User: The target is an enolase N-terminal domain-containing protein from Sauria.

Target sequence: MEADTDVRLRREAAEYYRGHRVPQRMEEALNALFPLRPADLYGELANYFSTFSKAPVVCKLAARKVLDGVGQPTLEVEIYCTVRNYEKRICSAIISSHYQIPENALSETTEADERERNVTTAVEWVNESLSTMLRDLKPTDQCEIDTMLG

Starting minibinder: SLSITFSEEGSELFEFYEEAVEEAEGLGPEEVAEKVLKRLSKSDSRLARLFRRIRRRLRRMLRSKGASSSLKRLVAKVVMVVIILLLAFYRNN

Modelled complex:
Amino acid sequence: MEADTDVRLRREAAEYYRGHRVPQRMEEALNALFPLRPADLYGELANYFSTFSKAPVVCKLAARKVLDGVGQPTLEVEIYCTVRNYEKRICSAIISSHYQIPENALSETTEADERERNVTTAVEWVNESLSTMLRDLKPTDQCEIDTMLG
Amino acid sequence: SLSITFSEEGSELFEFYEEAVEEAEGLGPEEVAEKVLKRLSKSDSRLARLFRRIRRRLRRMLRSKGASSSLKRLVAKVVMVVIILLLAFYRNN
Repeated sequence: MEADTDVRLRREAAEYYRGHRVPQRMEEALNALFPLRPADLYGELANYFSTFSKAPVVCKLAARKVLDGVGQPTLEVEIYCTVRNYEKRICSAIISSHYQIPENALSETTEADERERNVTTAVEWVNESLSTMLRDLKPTDQCEIDTMLG
Repeated sequence: SLSITFSEEGSELFEFYEEAVEEAEGLGPEEVAEKVLKRLSKSDSRLARLFRRIRRRLRRMLRSKGASSSLKRLVAKVVMVVIILLLAFYRNN
């Protein structure tokens, strides 16, 4: 790599970091944390800089067929978000079915088949349609969400 | 196995969901969804709009497939659980 290319890259890097206020935020972080003498310095630096990162965004849902506590089919839904450039599974839930325990096994073959089909359809809908709808979700009204939960 | 951790304020929302489900044992999924939507309308217009958008697309899909009442109930539960989890997630972040 030529010496002129190295100078250009250094200039571009300086402009990039200055435009994002990185030198100022670094100095502010050190000045804010030093009086506290934190026991986990890099943990506190990570917390400090996380306030400048983009808010988490839902990136997909995933569903799969599972059995509930009485052996009946239902589904588990997982929510994935992009958090600081990494895809993370944030939570999961198994959907409550409220199925009655069968009292007559012979009459249940048609209903068991329908339950199986319904779960399969729901899993496909979550993975294909609902996941896509929520992928467009943006965290733009964080205050309103906090007010509702508060 | 990792779940959203409910704060004390999130615990209030979870209790609301559980009460609505228990009160709705005699109600269909549409009536339960209306109770949730009324609460969201008062407090968070963005999540209320998202919930309405999901319901519209869900209704369109279920109508085009001729879905049974049991399928409609299952999918409505899925939507409600997802919305509750999103509320808890946005509260914690």

How does the binder sit?

Model: Its third and fourth helices cover a largely hydrophobic surface. Binder L58, M61, V75 and V79 gather around target W125, while L74 rests against target L75, V119 and A122. Binder S68 and S70 hydrogen-bond to target E114. All structures and outcomes here are computed predictions, not measurements.

User: Does R57E impair binding?

Model: No, it is predicted to improve binding, and this variant becomes the current lead. Both side chains lie against target M133 from the third helix, though the binder settles differently. A shorter or negatively charged residue may suit this spot, but the contacts don't show why.

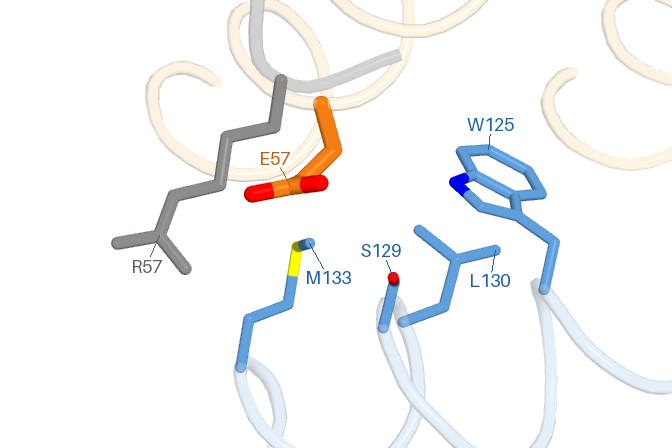
R57E near target W125, S129, L130 and M133, with the old side chain gray, the new one orange and target residues blue. Only one of the repeated predictions is pictured each time, with dashes for its possible hydrogen bonds; the discussion ignores those that don't recur across predictions.

User: Rate E57K: helps, hurts, or neutral?

Model: It hurts predicted binding, so E57 stays. Lysine still meets target M133, but the binder moves and its Y90 loses target L137 and I145. With glutamate ahead of both lysine and arginine, positive charge seems less suitable here.

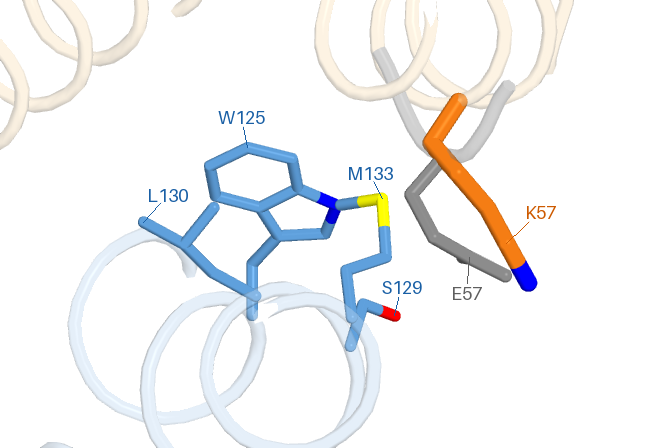
E57K near target W125, L130 and M133.

User: Is L2F+L40F+E57R bad news for binding?

Model: Yes, the prediction is worse. F2 only grazes the target around I95, while F40 and R57 keep their predecessors' partners, target M148 and M133. Restoring arginine plausibly costs something, though the phenylalanines could contribute.

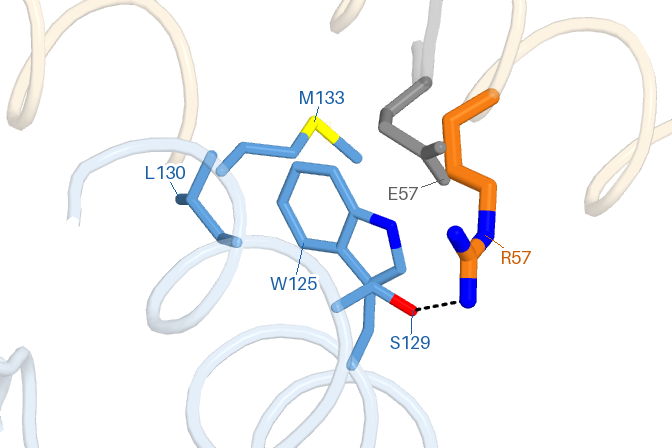
E57R near target W125, L130 and M133.

User: After I4V+V75A+K77D, how well does it bind?

Model: Probably about as well as before, so the lead is unchanged. V4 picks up target A93, the smaller A75 still reaches target W125, and D77, like the lysine, only brushes target I95. The main hydrophobic contacts largely survive.

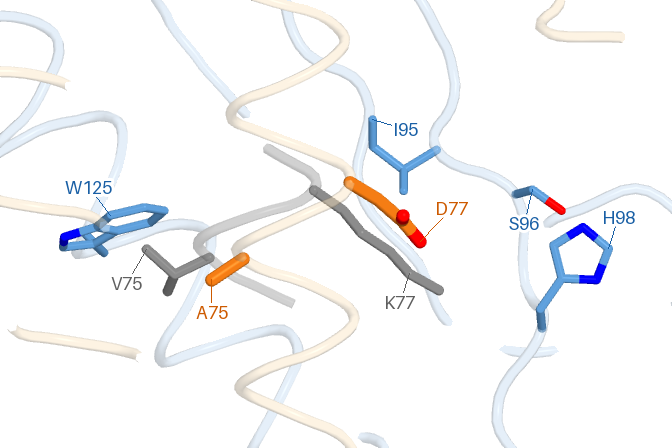
K77D and V75A near target I95, H98 and W125.

User: Would T5E+F14W+S45K be an upgrade?

Model: No, a predicted downgrade. E5 gains a backbone hydrogen bond with target S92, and position 14 has no stable contact either way. K45 gives up the serine's hydrogen bond to target E144, a possible cost that this combination cannot isolate.

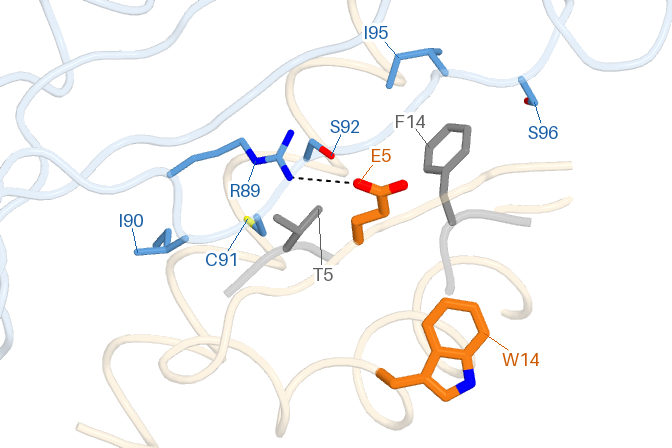
T5E and F14W near target R89, C91, S92 and I95.

User: Does S69P impair binding?

Model: Yes, modelled binding is impaired. Neither residue holds a target contact, but the binder repositions and its Y90 loses target L137 and P139. Proline restricts the backbone at the start of the fourth helix, so the effect may be indirect.

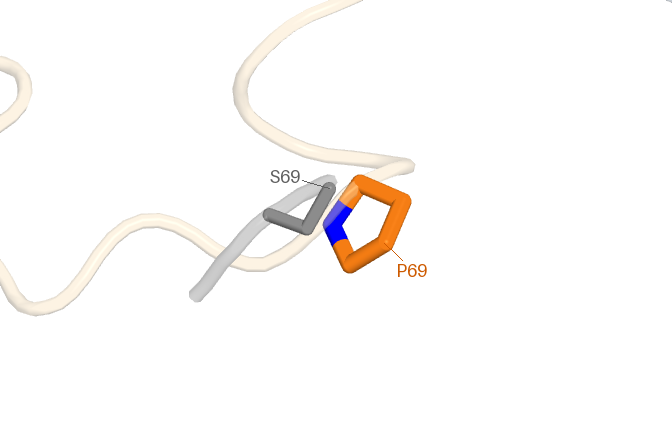
S69P, with no target residue close enough to show.

User: How does S43Q rate?

Model: It hurts, by the prediction. The loop serine hydrogen-bonds to target E144, whereas glutamine finds no lasting partner and the binder shifts. The longer side chain may not fit that bond's geometry.

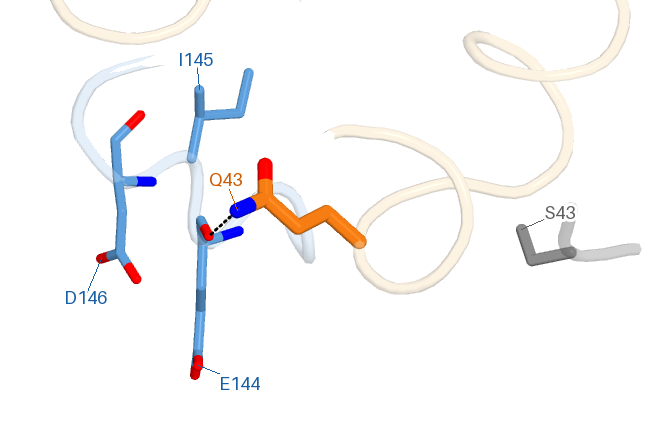
S43Q near target E144, I145 and D146, with the old binder overlaid on the new pose.

User: Is F51H+S68E+V81L bad news?

Model: Yes, predicted binding is far worse. H51 loses a faint contact with target M148, and L81 adds target A93 to its contact with I95. E68 replaces a hydrogen bond to target E114 with a nearby like charge. Repulsion is a plausible cause, although three substitutions share this result.

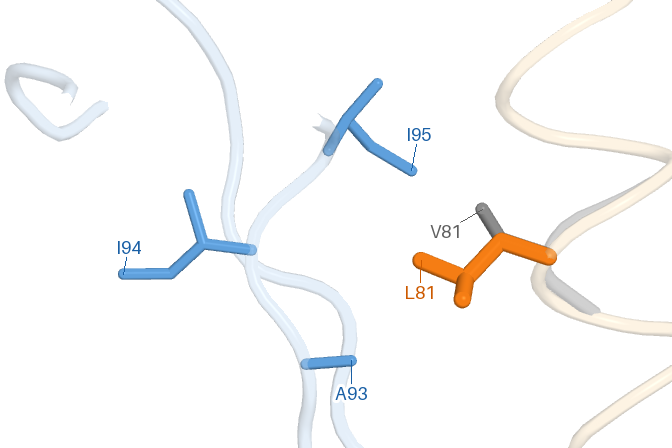
V81L near target A93, I94 and I95.

User: How well does it bind after S11I?

Model: Probably about as well as the current lead, which stays. Isoleucine reaches from the first helix to target A93, where serine had no regular partner. That extra hydrophobic contact apparently adds little.

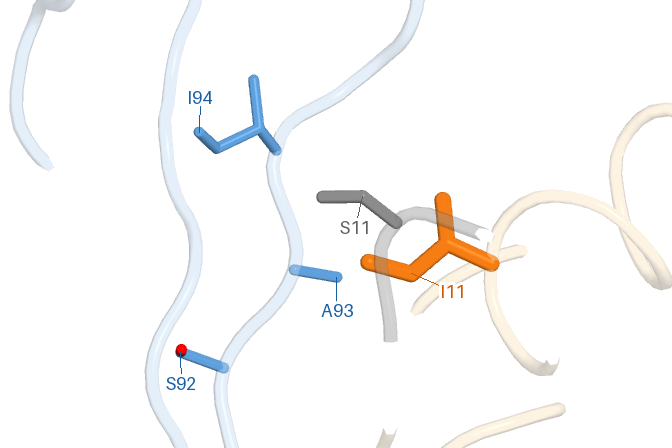
S11I near target S92, A93 and I94.

User: Suppose someone swapped in L50V+K77D+L85K. An upgrade?

Model: Yes, a predicted upgrade, and all three carry forward with E57. The binder reseats, and V50 meets target V58 instead of L134 and L137. D77 hydrogen-bonds to the side chain and backbone of target H98, which lysine only skimmed. K85 keeps target C91 but loses I79 and A93, while binder E57 gains target W125 and L130.

The new hydrogen bonds may help, but K77D did not form them in the earlier neutral variant, so the credit belongs to the combination.

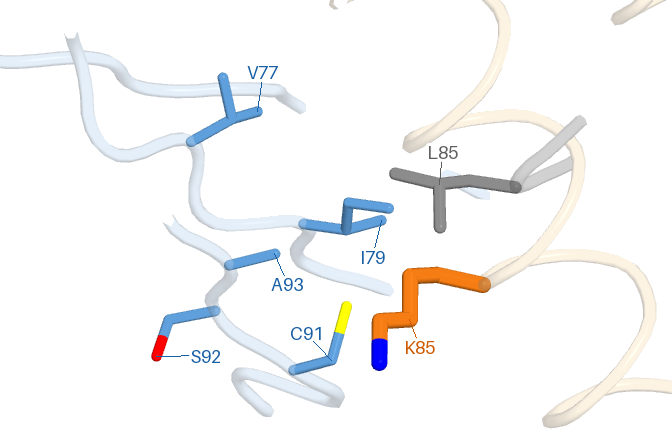
L85K near target I79, C91 and A93.

User: Does E22D impair binding?

Model: No, predicted binding is left intact, and the lead stands. The substitution shortens a first-helix side chain while keeping its charge, and neither version engages the target.

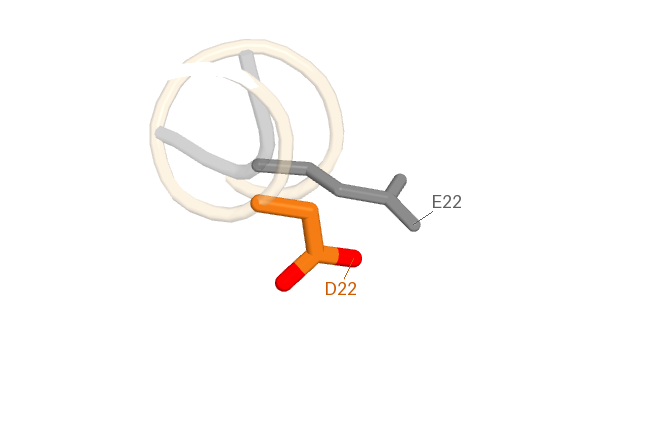
E22D, with no target residue within drawing range.

User: How would you rate I54L+S69P+V75A?

Model: Neutral in the prediction, so none is kept. L54 lies against target L130 and M133, where isoleucine just grazed L130. A75 retains target W125, and P69 has no partner. Proline's earlier penalty may depend on the pose, or be offset here.

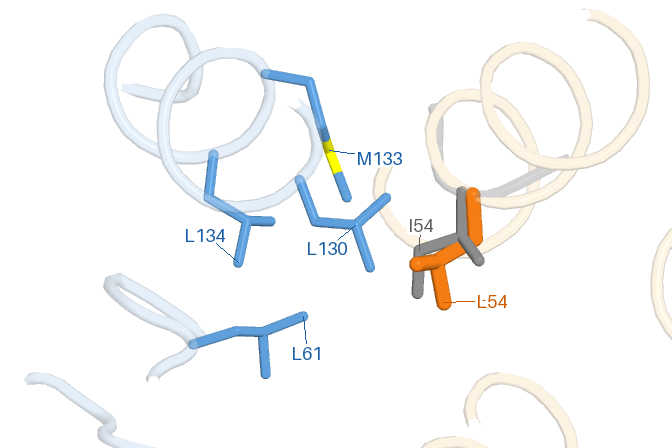
I54L near target L61, L130, M133 and L134.

User: Is F6L+R49Y+D77N bad news?

Model: Neither good nor bad, as modelled, and the lead remains. L6 has less contact than phenylalanine had with target A55 and P56, and Y49 stays marginal near target L137. N77 trades the bonds to target H98 for contact with Y99, suggesting those bonds are not indispensable.

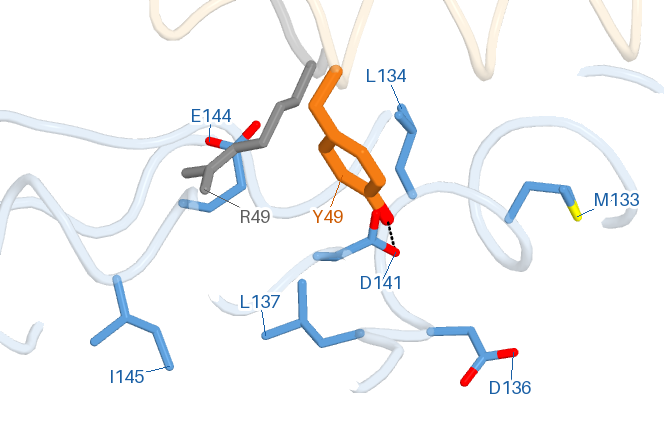
R49Y near target L137, D141 and E144.

User: After R53Y+L74W+D77S, how well does it bind?

Model: Probably far less well. Y53 loses arginine's hydrogen bond to the backbone of target M133, and S77 loses target H98. W74 touches more target residues than leucine, including T74 and R115, but leaves A122 as the binder moves. Tryptophan may be too bulky for this site, though the lost hydrogen bonds could also matter.

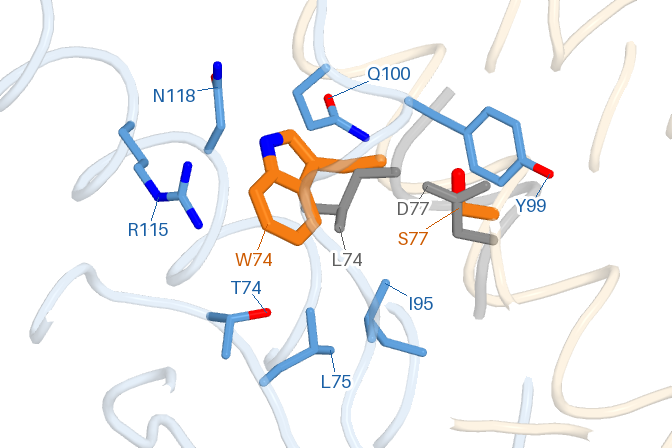
L74W and D77S near target L75, I95, Y99 and N118.

User: Would I54L alone be an upgrade?

Model: No, the prediction is more of a wash, and I54 stays. Leucine again makes fuller contact with target L130 and M133, while binder E57 loses target W125. The gain and loss may cancel.

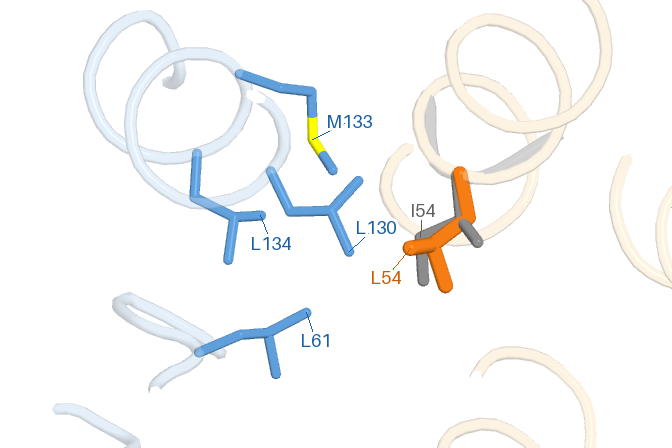
I54L near target L130, M133 and L134.

User: Which design is best overall?

Model: The one carrying L50V+R57E+K77D+L85K. It is predicted to bind far better than the start, with a confidently modelled interface.

Final sequence: SLSITFSEEGSELFEFYEEAVEEAEGLGPEEVAEKVLKRLSKSDSRLARVFRRIRRELRRMLRSKGASSSLKRLVADVVMVVIIKLLAFYRNN

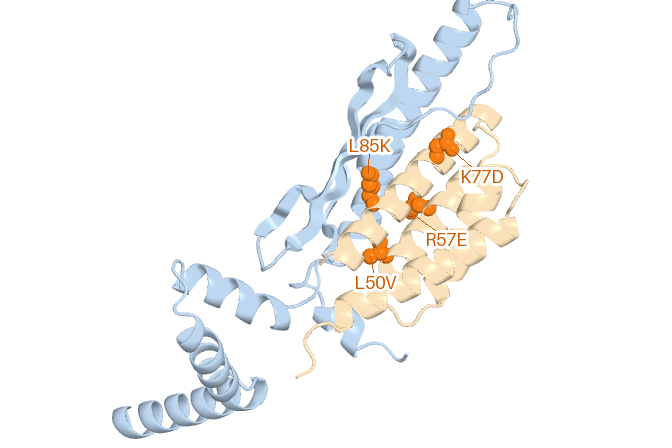
The final complex, with the target pale blue, the binder pale orange and side chains that differ from the start as orange spheres.

User: What does this target want from a binder?

Model: The predictions favor a hydrophobic core with polar edges. Binder M61, V75 and V79 cover target W125, and L74 fits among target L75, V119 and A122. Binder V78, V81, V82 and L86 line the target surface formed by V58, L61, L75, I79 and I95, with F89 against target P56 and I90. Most of these positions never vary alone, so their support comes from the structures.

At the edges, the predictions favor glutamate over lysine or arginine at binder position 57, and V50, D77 and K85 as a set. Binder S70 hydrogen-bonds to target E114 and N118, and R53 to the backbone of target M133. Serine at binder position 43 fares better than glutamine.

The predictions argue against positive charge at binder position 57 and for caution with proline at 69. Less certainly, they disfavor an acid at 68, beside target E114, and a bulky aromatic at 74. Extra hydrophobic contact at 11 or 54 brings no predicted gain by itself.